Client: The target is translation initiation factor 2 subunit beta from the DPANN group: MDEYEKFLKRAQDKLPKDRLNKDRFVMPKLSSFIEGNKTVIKNIDDIAKTIRRDANHLIKFMAAELASQGVRSGMIITFIGKFPNSLANKKLEKYVVMFVLCPTCKKPDTTIIKIGRISFIKCEACGAKNPIV

The starting nanobody, numbered sequentially along its chain, is: QVKLQESGGGLVQPGESLTLSCAVSVRLSSIILAGWYRQAPGKQREMVASILSDGSATYLDSVKGRFTVSRDNTKNTVKLQMNSLKPEDTAIYYCNAIRFREGYRYNYWGQGTQVTVSS

In silico complex, binder last:
């Protein structure tokens, strides 16, 4: 084992052994059904409350990901197009990873703040501020 | 249970390239977010690159255009292509993976691989 390899082993041994971090987290699920050429979601506001996000921000994200337009009527959001519930929930999972999980510590205890024209994910657990691109 | 094993680190000259590889012990399709972090001596660990299951990637500003992260679901690997390496890229590089399963969020880390760029 050469000196370089010995150095690498010593550096690795000095690091925190945080190889697994497991926290209870229930991924929210959309309740959706197809009606004609449209997809109807009734629980978008409950989901937004659970993840502590603005429902309109979530709706705009979903519209972009489904390449569709979302029309709100009370608590009901309707997207033009026939989208299976599994597809809609995959897009919701992407939203949570992109906007709810802290990029630094991966905990979901975050809020979105705006400084000037740039939005940031502010983590209440580790204090990090990460820009949203 | 899930193991992340990094490889491909080493000692290189400025301007050279390295490819880091991270072998994942479960189907990579079950990993919603994977990525690479680095930590230099005396500094805080920082995200270098991340990649979603749909291929969308995000990069640290200082490595944009030089580094490329990718997923190979067939080989169950996450790779980091590092081009135009600089002395300031010297660090231990860690693979990271996030998985949601059965009411839990799992955050996996590898053991790290050293990248050293001579000054």
């Amino acid at each position: 084992m050469d000196e370089y390899e010995k150095f690498l082993k010593r550096a690795q041994d000095k690091l925190p052994k945080d190889r697994l971090n497991k926290d209870r987290f229930v991924m929210p699920k959309l309740s959706s059904f197809i009606e004609g050429n449209k997809t109807v979601i009734k629980n978008i506001d409950d989901i937004a409350k659970t993840i502590r996000r603005d429902a309109n921000h979530l709706i705009k994200f979903m519209a972009a990901e489904l390449a569709s337009q979302g029309v709100r009527s009370g608590m009901i959001i309707t997207f033009i197009g026939k989208f299976p519930n599994s597809l809609a929930n995959k897009k919701l999972e992407k939203y949570v990873v992109m906007f709810v999980l802290c990029p630094t510590c991966k905990k979901p205890d975050t809020t979105i703040i705006k400084i000037g024209r740039i939005s940031f994910i502010k983590c209440e657990a580790c204090g990090a501020k990460n820009p949203i691109v | 249970q899930v193991k992340l094993q990094e490889s491909g680190g080493g000692l290189v000259q400025p301007g050279e390239s390295l490819t880091l590889s991270c072998a994942v012990s479960v189907r990579l399709s079950s990993i919603i977010l994977a990525g690479w972090y680095r930590q230099a001596p005396g500094k805080q660990r920082e995200m270098v690159a991340s990649i979603l299951s749909d291929g969308s990637a995000t990069y640290l500003d200082s490595v944009k255009g030089r580094f490329t992260v990718s997923r190979d679901n067939t080989k169950n690997t996450v790779k980091l292509q590092m081009n135009s390496l600089k002395p300031e890229d010297t660090a231990i590089y860690y693979c990271n993976a996030i998985r949601f399963r059965e009411g839990y969020r799992y955050n996996y880390w590898g053991q790290g691989t050293q990248v050293t760029v001579s000054s």

All structures and outcomes here are computed, with no binding measurements behind them.

The first design combines I32Y and Y104D. Binder I32, in CDR1, touches target V97, while Y104, in CDR3, lies against target K22, D23 and R24 and shares a backbone hydrogen bond with F25. What happens?

Consultant: Predicted binding is far weaker, and no reliable pose emerges. Losing the aromatic ring and putting an acid near target D23 may hurt, but I32Y could also be responsible.

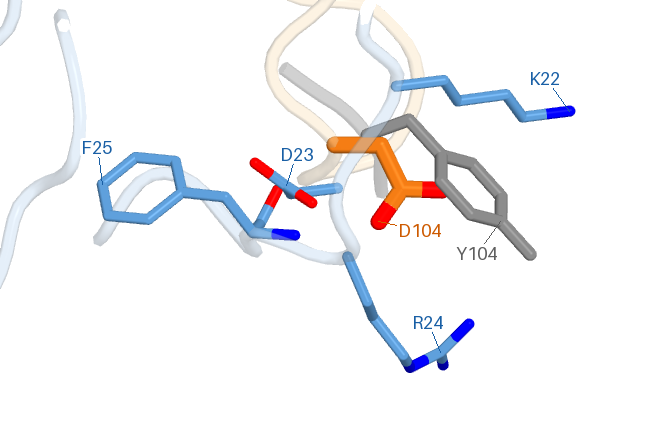
Y104D overlaid on the earlier pose near target K22, D23, R24 and F25, with the old side chain gray, the new one orange and target residues blue. In every panel, a dashed line is a polar contact in that particular model; a bond that most other predictions lack is treated as absent in the text.

Client: What about R105L? Binder R105, in CDR3, forms a salt bridge with target D23, hydrogen-bonds to the D23 and K106 backbones, and touches F25 and L101.

Consultant: It underperforms in silico. The pose shifts, and leucine settles against target F25, M27 and V96. The loss of arginine's charge and side-chain hydrogen bonding probably outweighs that hydrophobic contact.

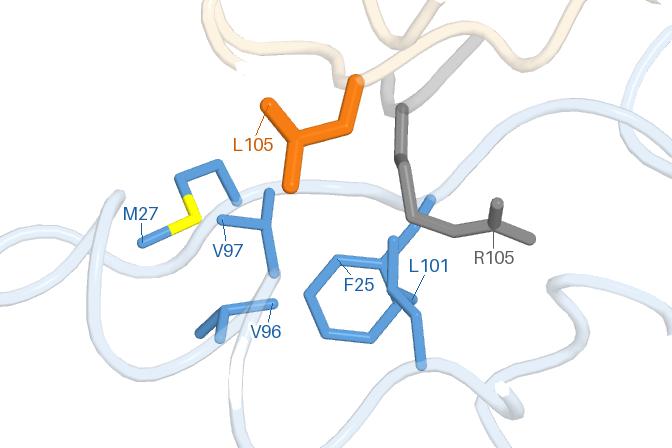
R105L with the old binder overlaid on the new pose, near target F25, M27 and V96.

Client: And Y108W, where the binder's CDR3 tyrosine has no consistent target contact?

Consultant: Predicted binding is essentially unchanged. The tryptophan and binder Y106 both reach target L20, apparently to little benefit, so the starting design stays.

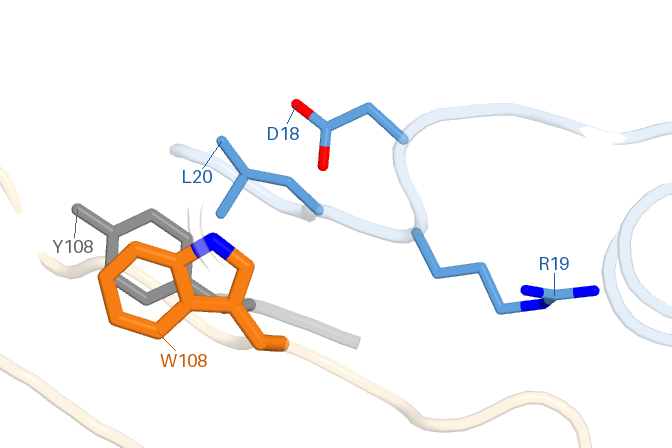
Y108W beside target D18, R19 and L20.

Client: Next come S56D and N107F. Binder S56, in CDR2, grazes target K94. N107, in CDR3, touches target N21 and K106 and shares a backbone hydrogen bond with N21.

Consultant: The modelled interface deteriorates sharply, leaving no dependable pose. A bulky ring may fit poorly among those polar neighbours, though this design cannot separate the two substitutions.

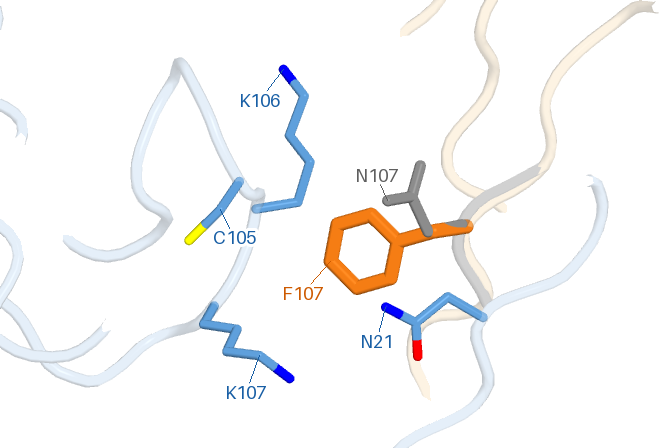
N107F overlaid on the earlier pose, near target N21, C105, K106 and K107.

Client: Binder L33, in CDR1, rests against V97 on a target helix. How does L33A fare?

Consultant: Predicted binding is weaker. Alanine hardly reaches V97, and binder F100 loses contact with target L101. This position seems to need a larger side chain to span the gap.

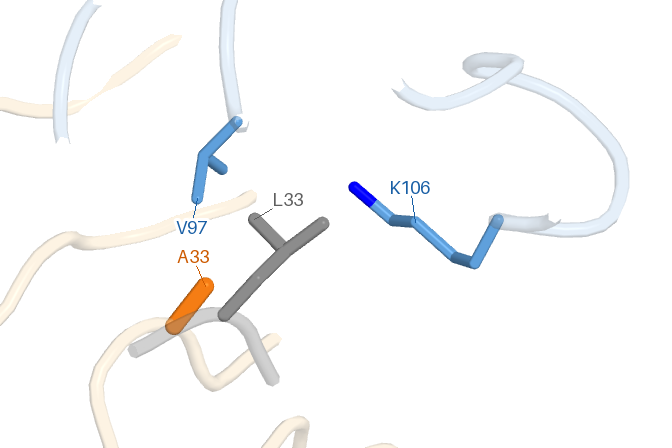
L33A near target V97 and K106.

Client: What if that leucine on target V97 becomes tyrosine, L33Y?

Consultant: That outperforms the start in silico and becomes the best design so far. Tyrosine keeps the V97 contact and adds packing and a hydrogen bond with target K106. Its ring and hydroxyl likely suit this partly nonpolar, partly polar spot, even though binder L52 loses target V97 and binder F100 loses target L101.

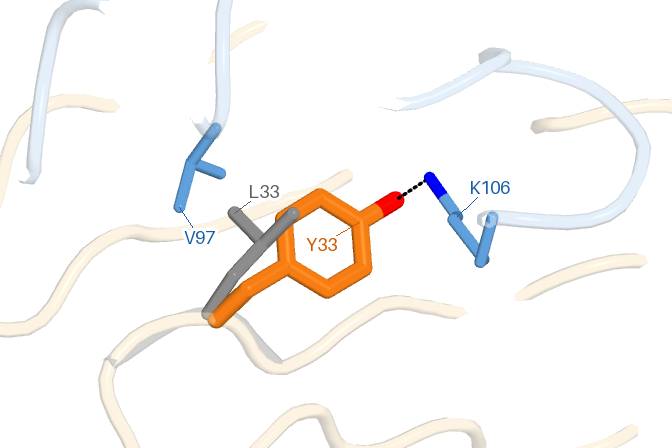
L33Y with the old binder overlaid on the new pose, near target V97 and K106.

Client: With L33Y carried forward, what does N107D do? The binder's asparagine touches target K106 and bonds to the N21 backbone.

Consultant: It underperforms in silico by a wide margin. The N21 bond survives, but the K106 contact goes and the pose shifts, with binder G103 switching its backbone bond from target F25 to M27. These changes do not clearly explain so large a loss.

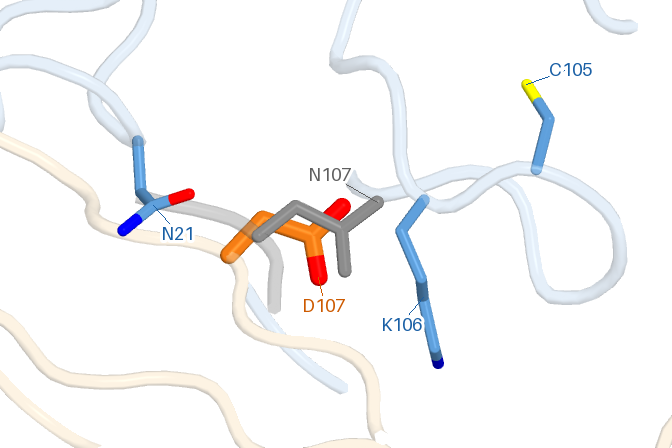
N107D near target N21, C105 and K106.

Client: How about R105Y? Here binder R105 pairs with target D23, bonds to the K106 backbone, and lies along F25, L101, K106 and K107.

Consultant: Predicted binding is much weaker. Tyrosine touches target F25, L101 and P108 and keeps the K106 backbone bond, but both links to D23 disappear. As with leucine, packing seems a poor replacement for a flexible, positive side chain.

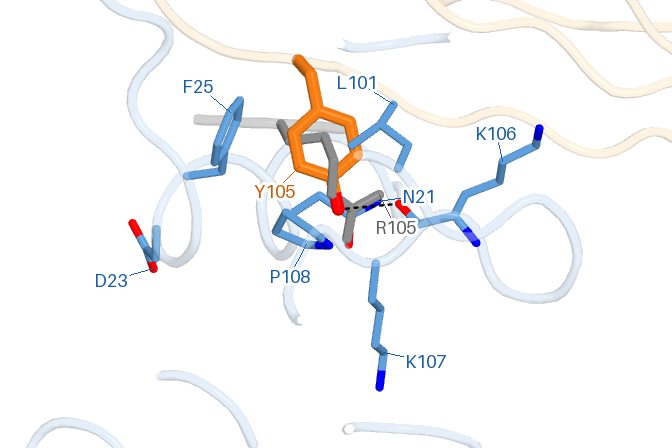
R105Y among target D23, F25, L101, K106 and P108.

Client: Another design combines I32L, G103R and R105N. Binder I32 touches target V97, G103 bonds to the target's F25 backbone, and R105 has its salt bridge with target D23.

Consultant: The modelled interface deteriorates severely, with no trustworthy pose. Asparagine lacks arginine's reach and charge, and replacing glycine may restrict CDR3, but no single substitution can be blamed.

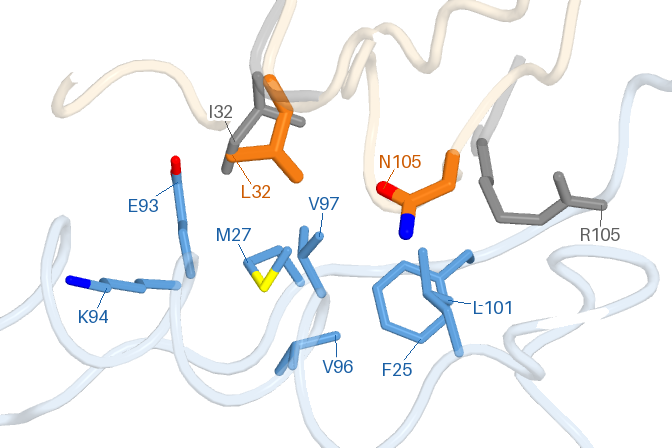
R105N and I32L overlaid on the earlier pose, near target F25, M27, E93, V97 and L101.

Client: And R105L with N107L? These replace the binder's arginine paired with target D23 and its asparagine contacting target N21 and K106.

Consultant: This pair falls far short in silico, and its placement on the target is uncertain. Two leucines probably serve these polar partners badly, in keeping with the result for R105L alone.

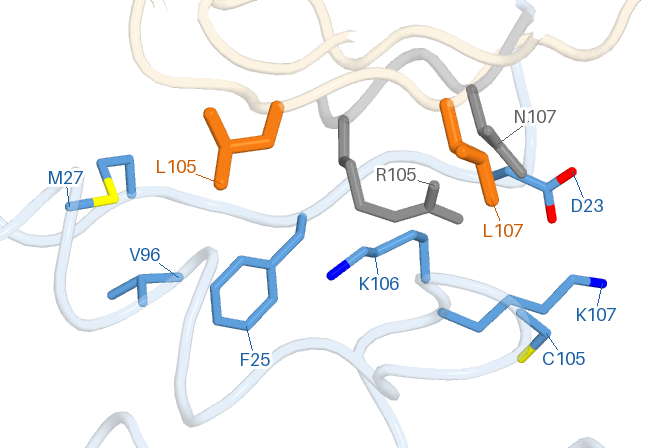
R105L and N107L near target D23, F25, M27 and K106.

Client: What about L52F, R105K and N107D together? Binder L52, in CDR2, touches target K94 and M98, while R105 and N107 still contact target D23 and N21, respectively.

Consultant: Predicted binding is stronger, making this the best design so far. Phenylalanine covers target K94, V97 and M98. Lysine preserves the D23 salt bridge and the K106 backbone bond, and aspartate contacts target N21 and K106. Binder D54 also gains a salt bridge with target K91. Fuller packing on the helix with the positive charge retained may explain the gain, but no substitution earns credit alone. N107D is very costly by itself, so its effect appears to depend on the accompanying changes.

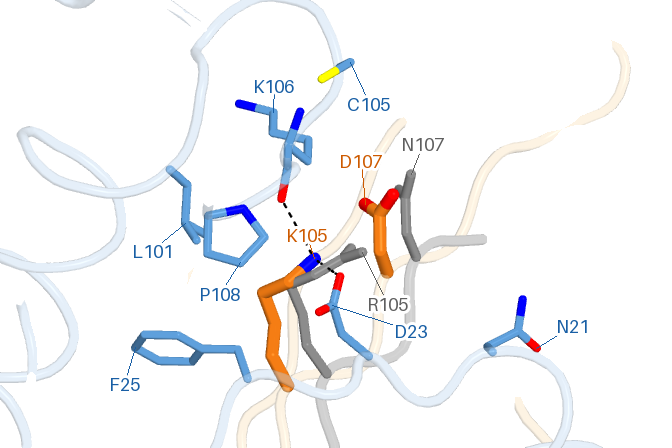
R105K and N107D near target N21, D23, F25, L101 and K106.

Client: Keeping those three, the next design adds I32H, Y33D and G103E. Binder I32 now touches target E93, Y33 contacts target V97 and K106, and G103 bonds to the target's M27 backbone.

Consultant: It underperforms heavily in silico, and the pose shifts. Histidine stays on E93, aspartate touches V97 and forms a salt bridge with K106, and glutamate forms another with target R24. The new charge pairs may fail to repay the loss of tyrosine's bulk or glycine's flexibility.

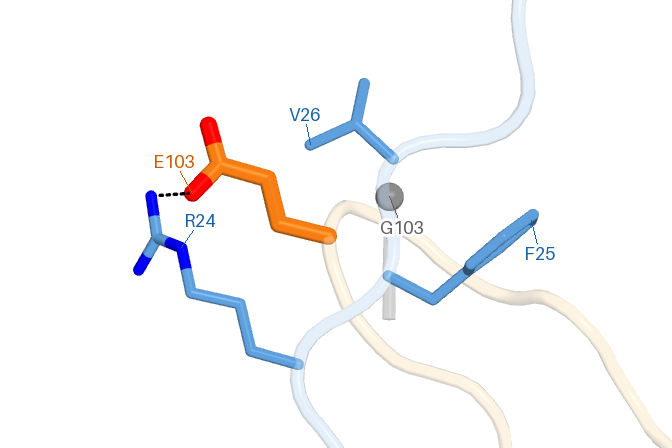
G103E with the old binder overlaid on the new pose, near target R24, F25 and V26.

Client: How do I32N and Y108H fare? Binder I32 sits against target E93, and Y108 now touches target N21.

Consultant: The design roughly ties in silico, so neither is kept. Asparagine and binder S53 gain hydrogen bonds to E93, while histidine finds no stable partner and binder Y33 loses target K106. The gains and losses may cancel.

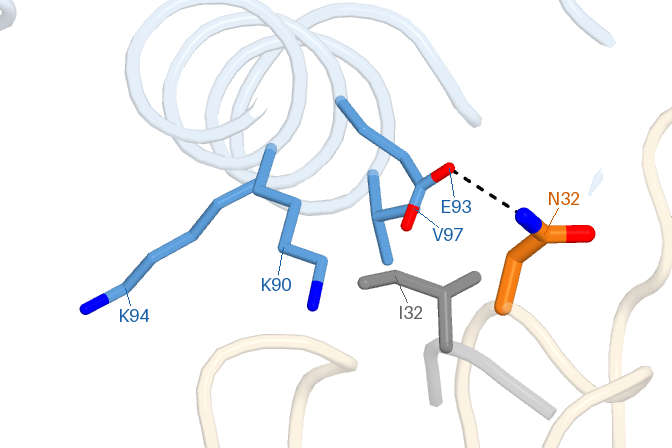
I32N near target K90, E93, K94 and V97.

Client: And I32T, N96F and Y106F? Binder I32 touches target E93. In CDR3, N96 just brushes target K106, and Y106 lies against target D18, N21 and K22.

Consultant: The modelled interface deteriorates. Threonine hydrogen-bonds to E93 and binder F96 meets K106, but F106 loses D18, and binder I98 loses target V97 and L101. That lost hydrophobic packing may matter most, though which substitution causes it is unclear.

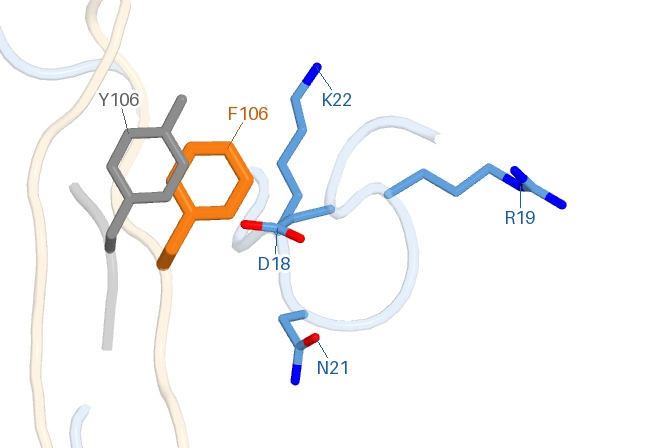
Y106F near target D18, R19, N21 and K22.

Client: What do S56D and Y108A do? Binder S56 now hydrogen-bonds to target K94, and Y108 rests on target N21.

Consultant: Together they outperform the best design so far in silico, and both are kept. Aspartate forms a salt bridge with K94, alanine makes no lasting contact, and binder framework residue W109 reaches target K106. The charge pair is a plausible contributor, although Y108A may also help. S56D's presence here suggests that N107F drives the earlier loss of pose, but the surrounding sequences differ.

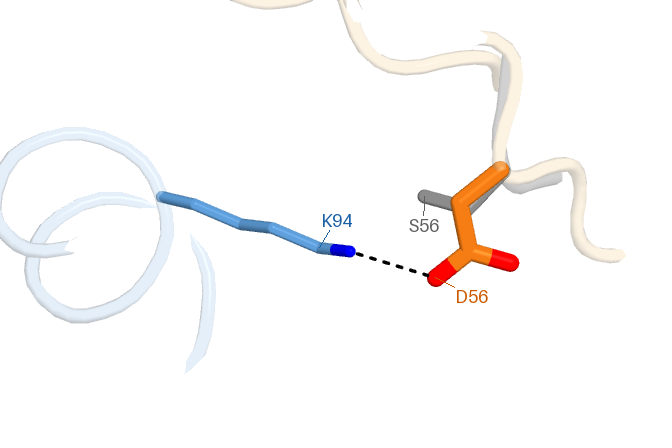
S56D beside target K94.

Client: Which design is best overall?

Consultant: The one carrying L33Y, L52F, S56D, R105K, N107D and Y108A. Its predicted binding is far stronger than the start's, and its interface is modelled with confidence. Its sequence is: QVKLQESGGGLVQPGESLTLSCAVSVRLSSIIYAGWYRQAPGKQREMVASIFSDGDATYLDSVKGRFTVSRDNTKNTVKLQMNSLKPEDTAIYYCNAIRFREGYKYDAWGQGTQVTVSS

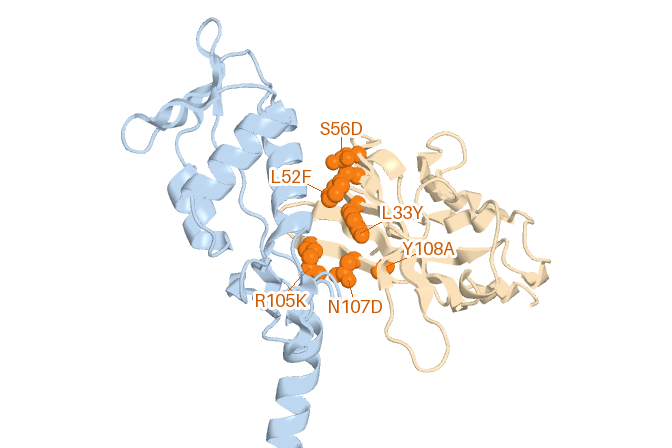
The whole final complex, with the target pale blue, the binder pale orange and side chains that differ from the start as orange spheres.

Client: So what does this target want from a binder?

Consultant: The predictions favor substantial hydrophobic or aromatic side chains around target V97, supplied by binder Y33, F52, I98 and F100, with F100 also covering target F25 and M27. Of these, only Y33 has its benefit isolated by a single substitution. Next to that patch, the best design places acidic binder D54 and D56 against target K94, with D54 also pairing with K91. Binder Y37, N96, I98, D107 and W109 surround target K106.

At binder position 105, the predictions favor a long, positive side chain, arginine or lysine, that lies along target F25 and L101 and bonds to the K106 backbone. Its salt bridge with target D23 does not persist in the final model. Binder position 108 appears tolerant of different sizes.

The predictions argue against uncharged residues at binder position 105 and small ones at 33. Replacing binder G103 or Y104, or making 107 hydrophobic, also looks risky, though that evidence comes only from combined substitutions. Binder D107 is favored only in designs that also carry F52 and K105, and extra polar contacts seem a poor trade when they cost existing packing.